Designing a minibinder against a Pseudomonas tail fiber assembly protein

An isoleucine, flanked by prolines in a long loop, offers a hydrophobic knob on this target, a tail fiber assembly protein from Pseudomonas. A 65-residue minibinder is modelled against that loop and the neighboring strands and helices. All structures and outcomes here come from computation, not measurement.

Target: MPYAAEGVVSTEALPDGIEISEDQYNQAIEGMCAGLVVTVTDGFKVSAPPEPPPIPEPSEEDLAAMALSQRDGLLAIAAIRIAPLQDAVDLGEATDAEVSLLTEWKVYRVALNRLPEQAGYPNEIDWPVQPS

Starting binder: SEEEELFQFLAYLNLYVDQIRKYKTELKQRVAFHFVFKYFFDYYGLPESDSIYERAWEYLQKKLQ

Predicted starting complex, target first:
Amino acid sequence: MPYAAEGVVSTEALPDGIEISEDQYNQAIEGMCAGLVVTVTDGFKVSAPPEPPPIPEPSEEDLAAMALSQRDGLLAIAAIRIAPLQDAVDLGEATDAEVSLLTEWKVYRVALNRLPEQAGYPNEIDWPVQPS
Amino acid sequence: SEEEELFQFLAYLNLYVDQIRKYKTELKQRVAFHFVFKYFFDYYGLPESDSIYERAWEYLQKKLQ
Repeated sequence: MPYAAEGVVSTEALPDGIEISEDQYNQAIEGMCAGLVVTVTDGFKVSAPPEPPPIPEPSEEDLAAMALSQRDGLLAIAAIRIAPLQDAVDLGEATDAEVSLLTEWKVYRVALNRLPEQAGYPNEIDWPVQPS
Repeated sequence: SEEEELFQFLAYLNLYVDQIRKYKTELKQRVAFHFVFKYFFDYYGLPESDSIYERAWEYLQKKLQ
């Protein structure tokens, strides 16, 4: 049994949702493909959307939080790439190419950790280039 | 289902594309996108999905080109 609430339909129950028929569910899906919206305040309807509310201006705090989240993802990748190169060095088996690549990844990881020290942070960030 | 929620969120996200395009950096656009994602899923009481989030972000980046 499908359900509808303001702006959404589901095959599972929704908060403040009403039960709708499968025909109404299909009507909602087709309407939303054409840019319409579902409302349930005065019964199930599929109609033109209201003007959306404006998005708040991103603050420096918001930008910093997002940048650090992205940085942490890149740090995780760097850790995966560094570990086997470091093992090769530790075992005395690293090639000259492996030592060079290890250095490049470590330089990259240090630059990532220091992003907040950049003069333009967080508004303008010079992202270090990931080694190949 | 996840596909139904993605479809519905993309329809909602399209209402904001012009507003998001006005931001000059990708970082600002991603923060604005994050706000739109939170508005939709919190307002309608739907469970958030990392898959929907990332797929919708990729969709938005193509629209912003």

Each step edits the binder and compares the result with the parent, the best design so far. Edits are discarded unless noted.

The first step changes Tyr16 to Trp and Phe35 to Ile. Tyr16 lies against target Pro52, Pro53 and Ile55, hydrogen bonding to the Pro53 backbone; Phe35 meets target Ile55, Pro56 and Asp62. The variant ranks lower. Trp keeps the packing without the bond, while Ile reaches only Ile55. Either loss could contribute.

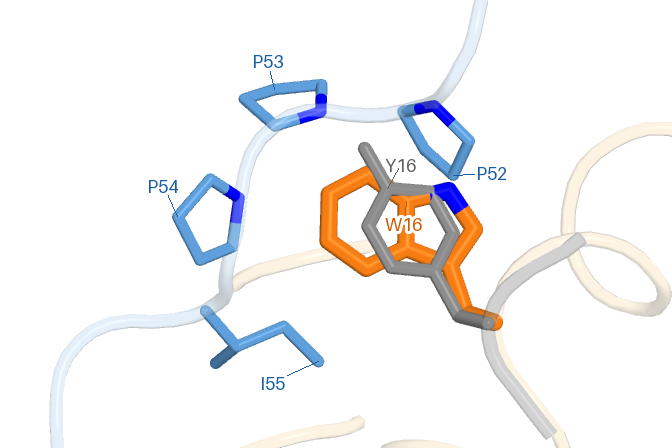
Tyr16 to Trp beside target Pro52 to Ile55, with the old side chain gray, the new one orange and the target blue. Throughout, dashed lines are the polar contacts of just the one model drawn; the text counts only contacts that most of the models share.

Next comes Ser1 to Pro, at a terminus with no lasting target contact. The ranking holds level. Proline also stays clear of the target, which probably explains the indifference.

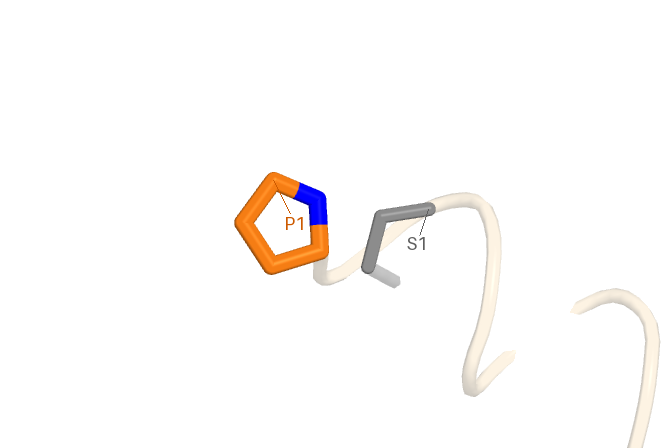
Ser1 to Pro, with no target residue near enough to draw.

Step three pairs Gln19 to Leu with Val31 to Leu. Gln19 touches target Pro54 and Ile55 and bonds to the Ile55 backbone; Val31 nestles among target Pro58, Asp62, Leu63 and Met66. This is a far poorer predicted binder, and its placement is too uncertain to read contacts. Leucine cannot supply glutamine's hydrogen bond and may crowd valine's niche, but the effects cannot be separated.

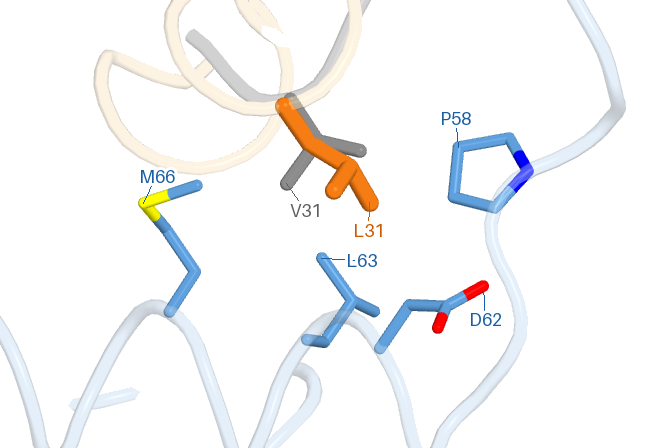
Val31 to Leu with target Pro58, Asp62, Leu63 and Met66.

Step four makes Phe7 to Tyr and Leu27 to Phe. Phe7 rests on target Ile29, Met32 and Cys33, and Leu27 on target Leu63, Met66 and Ala67. The design ranks lower. Tyr retains only Cys33, while Phe trades Leu63 for Trp127. An added hydroxyl or a bulkier ring may fit these hydrophobic patches less well.

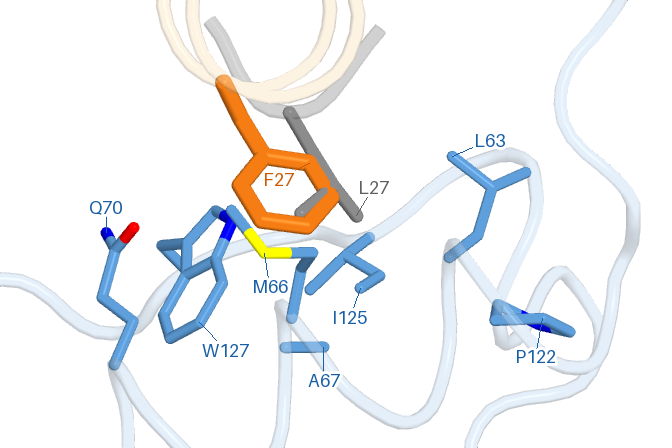
Leu27 to Phe near target Leu63, Met66, Ala67 and Trp127.

Gln8 to Glu follows. In the first helix, Gln8 contacts target Val8, Val9 and Met32 and bonds to the Val9 backbone. Predicted binding is essentially unchanged. Glu has no steady partner, and binder Phe7 slips off Ile29 and Met32. The contacts do not explain why this costs so little.

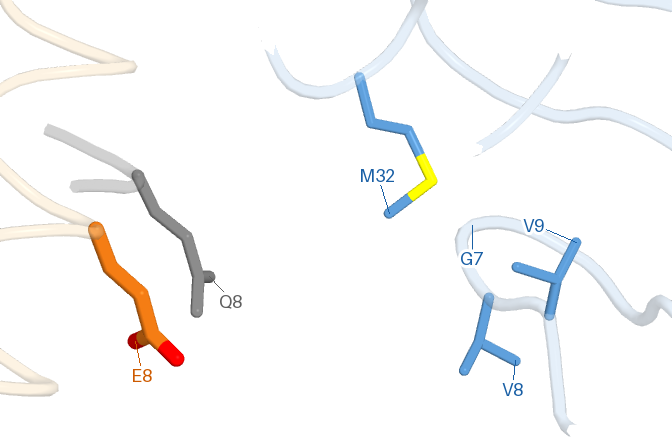
Gln8 to Glu near target Gly7, Val8, Val9 and Met32.

Step six combines Leu15 to Ile and Lys28 to Arg. Leu15 touches target Pro49 and Pro52, and Lys28 leans on target Leu63. The pair ranks about even with the parent. Ile keeps only Pro52, while Arg holds Leu63 and adds hydrogen bonds to target Asn123. The changes may offset each other, or both may matter little.

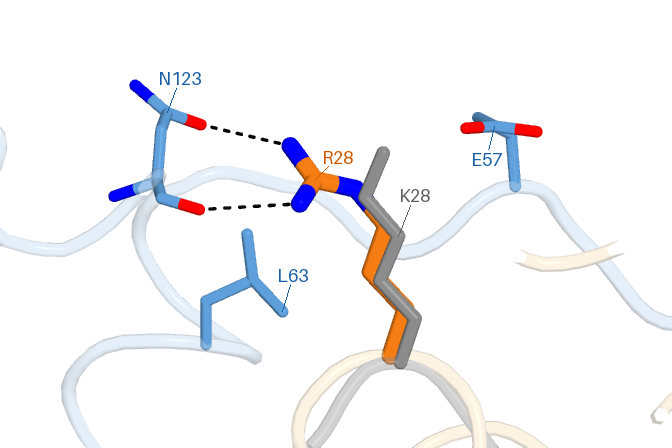
Lys28 to Arg with target Glu57, Leu63 and Asn123.

Step seven tries Tyr16 to Val, removing the ring that spans target Pro52, Pro53 and Ile55. The rank barely moves. Valine touches only Pro52, so the ring and its backbone bond appear dispensable. That shifts suspicion in step one toward the loss of Phe35 or the bulk of Trp.

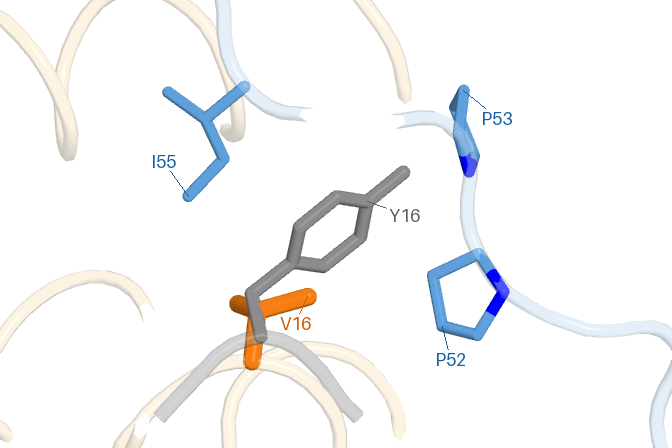
Tyr16 to Val beside target Pro52, Pro53 and Ile55.

Gln8 to Trp then revisits the residue facing target Val8, Val9 and Met32. It is neither a better nor a poorer predicted binder. Trp keeps the Val9 backbone bond and exchanges Met32 for target Ser10 and Leu14, suggesting an open position with room for varied side chains.

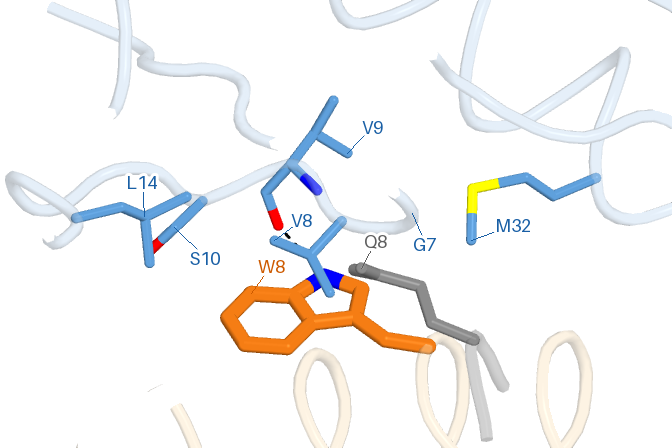
Gln8 to Trp among target Val8, Val9, Ser10, Leu14 and Met32.

Step nine is Gly45 to Ala, in a binder loop that grazes target Pro15. The variant ranks alongside the parent. Alanine's contact is just as faint, so its methyl group probably adds little.

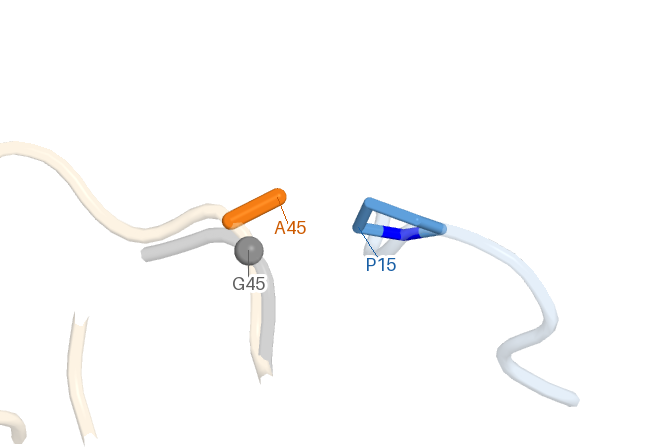
Gly45 to Ala near target Pro15.

Step ten changes Ala32 to Gly and Phe35 to Leu in the second helix. Both touch target Ile55, and Phe35 also reaches Pro56 and Asp62. The result is a poorer predicted binder. Gly only brushes the loop, and Leu has no steady contact. Thinner packing is a likely cause, and glycine may also loosen the helix.

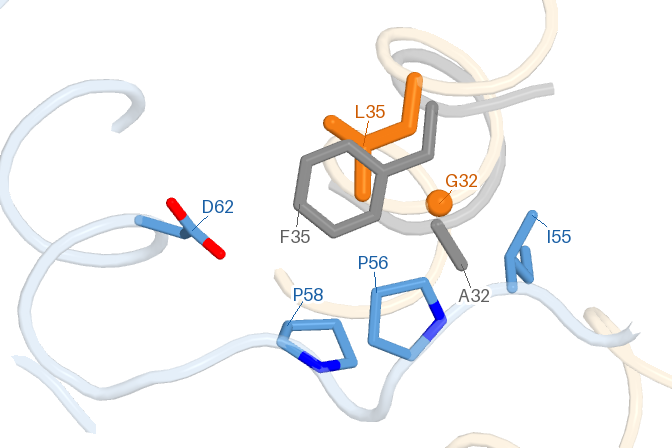
Ala32 to Gly and Phe35 to Leu with target Ile55, Pro56, Pro58 and Asp62.

Step eleven joins Gln8 to Glu, beside target Val8, Val9 and Met32, with Leu27 to Ser, on target Leu63, Met66 and Ala67. This design ranks lower. Glu again lacks a steady partner, and Ser gives up the helix packing for a bond to the target Asn123 backbone. Since Glu alone is neutral, losing leucine's hydrophobic contact probably explains the drop.

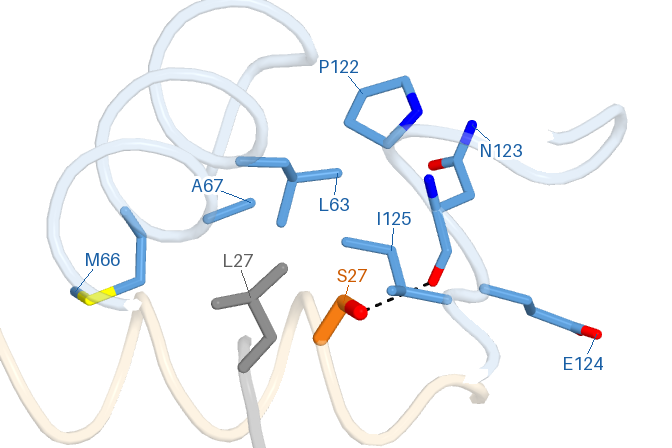
Leu27 to Ser near target Leu63, Met66, Ala67 and Asn123.

Step twelve makes Glu4 to Asp and Gln8 to Asn. Glu4 packs against and hydrogen bonds to target Tyr25, while Gln8 meets target Val8, Val9 and Met32. The variant is a better predicted binder and becomes the parent, carrying both edits forward. Asp switches to bonds with target Ser10 and Thr11, including the Thr11 backbone; Asn keeps Val8 and the Val9 backbone bond. Shorter polar side chains may suit this strand edge, though neither edit is tested alone.

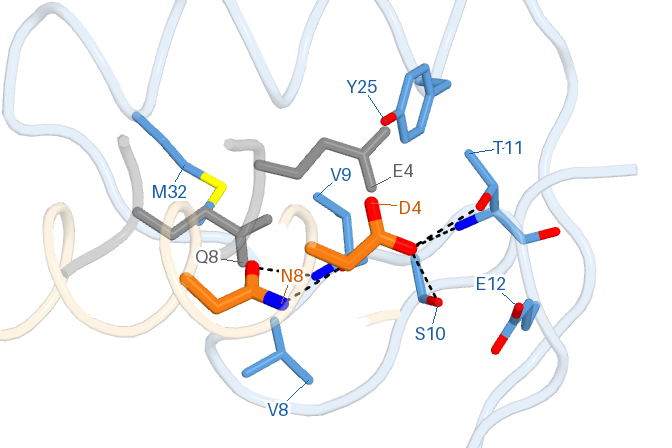
Glu4 to Asp and Gln8 to Asn with target Val8 to Glu12, Tyr25 and Met32.

Next is Tyr23 to Phe, in the turn between the binder's helices, where tyrosine touches target Pro58. It ranks higher, and Phe23 is kept in the new parent. The ring now covers target Ile55, Glu57 and Pro58. Binder Lys28 gains a salt bridge to Glu57, and binder Gln19 replaces Tyr16 in bonding to the Pro53 backbone. Without its hydroxyl, the ring plausibly settles more closely against the loop.

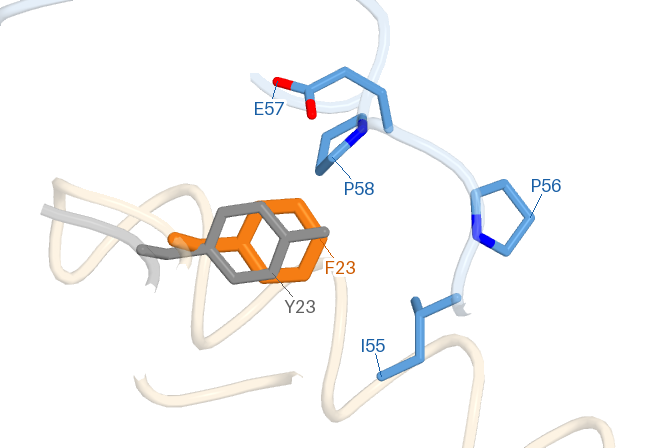
Tyr23 to Phe beside target Ile55, Pro56, Glu57 and Pro58.

Step fourteen pairs Ala11 to Pro with Leu27 to Phe. Ala11 touches target Met32; Leu27 still sits on target Leu63, Met66 and Ala67. The design ranks far lower. Those contacts persist and Phe adds target Ile125 and Trp127, but binder Asp4 loses its bonds to Ser10 and Thr11. Proline, lacking a backbone NH, may distort the first helix, although the phenylalanine could share responsibility.

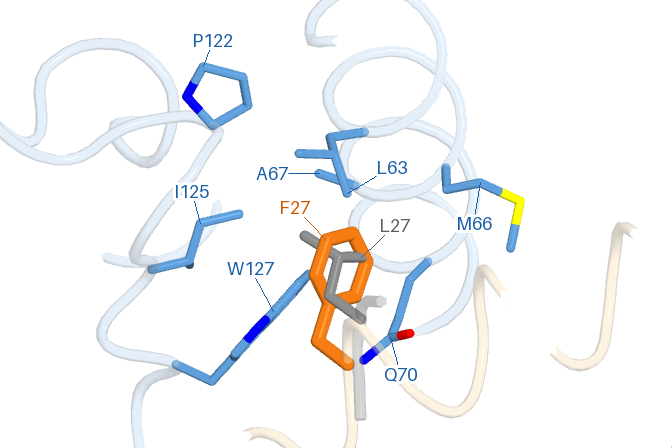
Leu27 to Phe with target Leu63, Met66, Ala67, Ile125 and Trp127.

Step fifteen brings Leu15 to Pro and Val36 to Met. Leu15 contacts target Pro49, and Val36 contacts target Ile55. A much poorer predicted binder results. The proline meets target Pro52 instead, Met scarcely reaches Ile55, and binder Ala32 loses Ile55 too. A disrupted helix, disturbed packing around the isoleucine, or both could be responsible.

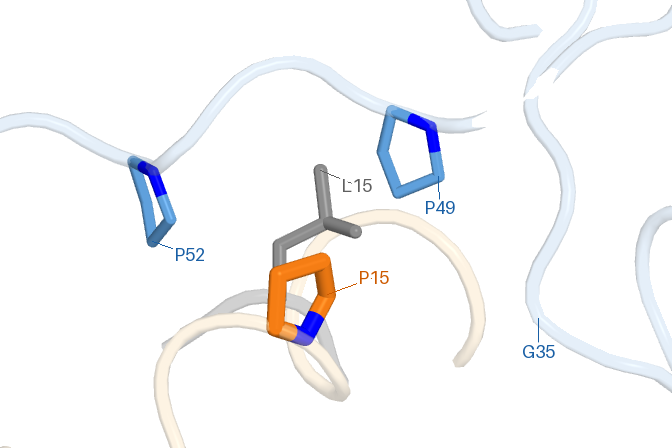
Leu15 to Pro near target Gly35, Pro49 and Pro52.

Step sixteen is Tyr39 to Phe, where tyrosine only skims target Pro56. The ranking stays about the same. Phe makes no steady contact, so this hydroxyl seems to matter little.

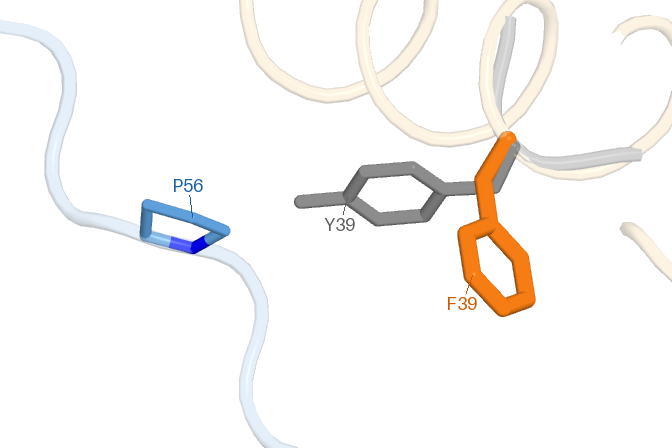
Tyr39 to Phe near target Pro56.

The best design is the one from step thirteen, carrying Glu4 to Asp, Gln8 to Asn and Tyr23 to Phe. It ranks far higher than the start, with a confidently modelled interface.

Final binder: SEEDELFNFLAYLNLYVDQIRKFKTELKQRVAFHFVFKYFFDYYGLPESDSIYERAWEYLQKKLQ

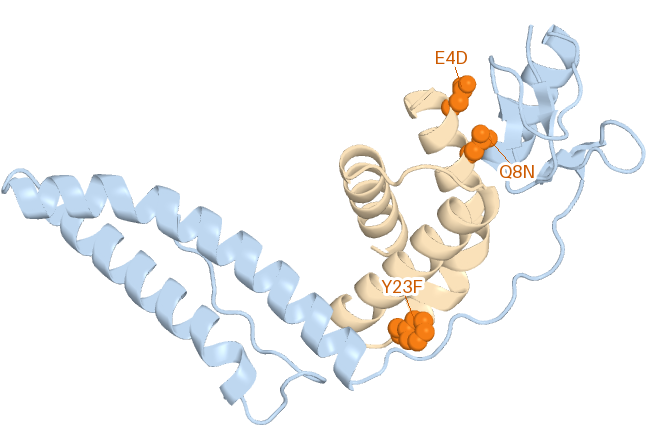
The final complex, with the target pale blue, the binder pale orange and the changed side chains as orange spheres.

The predictions favor a binder that surrounds target Ile55 and its neighboring prolines with close-fitting, largely nonpolar side chains. Phe23 has the clearest support, joined in the model by Ile20, Ala32 and Val36, with Phe35 against target Pro56. Binder Gln19 bonds to the loop's backbone, and Lys28 pairs with target Glu57. Against target Leu63 and Met66, the preference is for moderate aliphatic residues, Leu27 and Val31. At the other end, Phe7 covers target Ile29, Met32 and Cys33, while short polar Asp4 and Asn8 bond along target Val9 to Thr11.

Binder positions 1, 8, 16, 39 and 45 tolerate at least some change. The predictions lean against proline within the first helix, serine or phenylalanine at 27, smaller residues at 35, and leucine at 19 and 31 together. These cautions all come from paired edits, so each residue's share remains uncertain.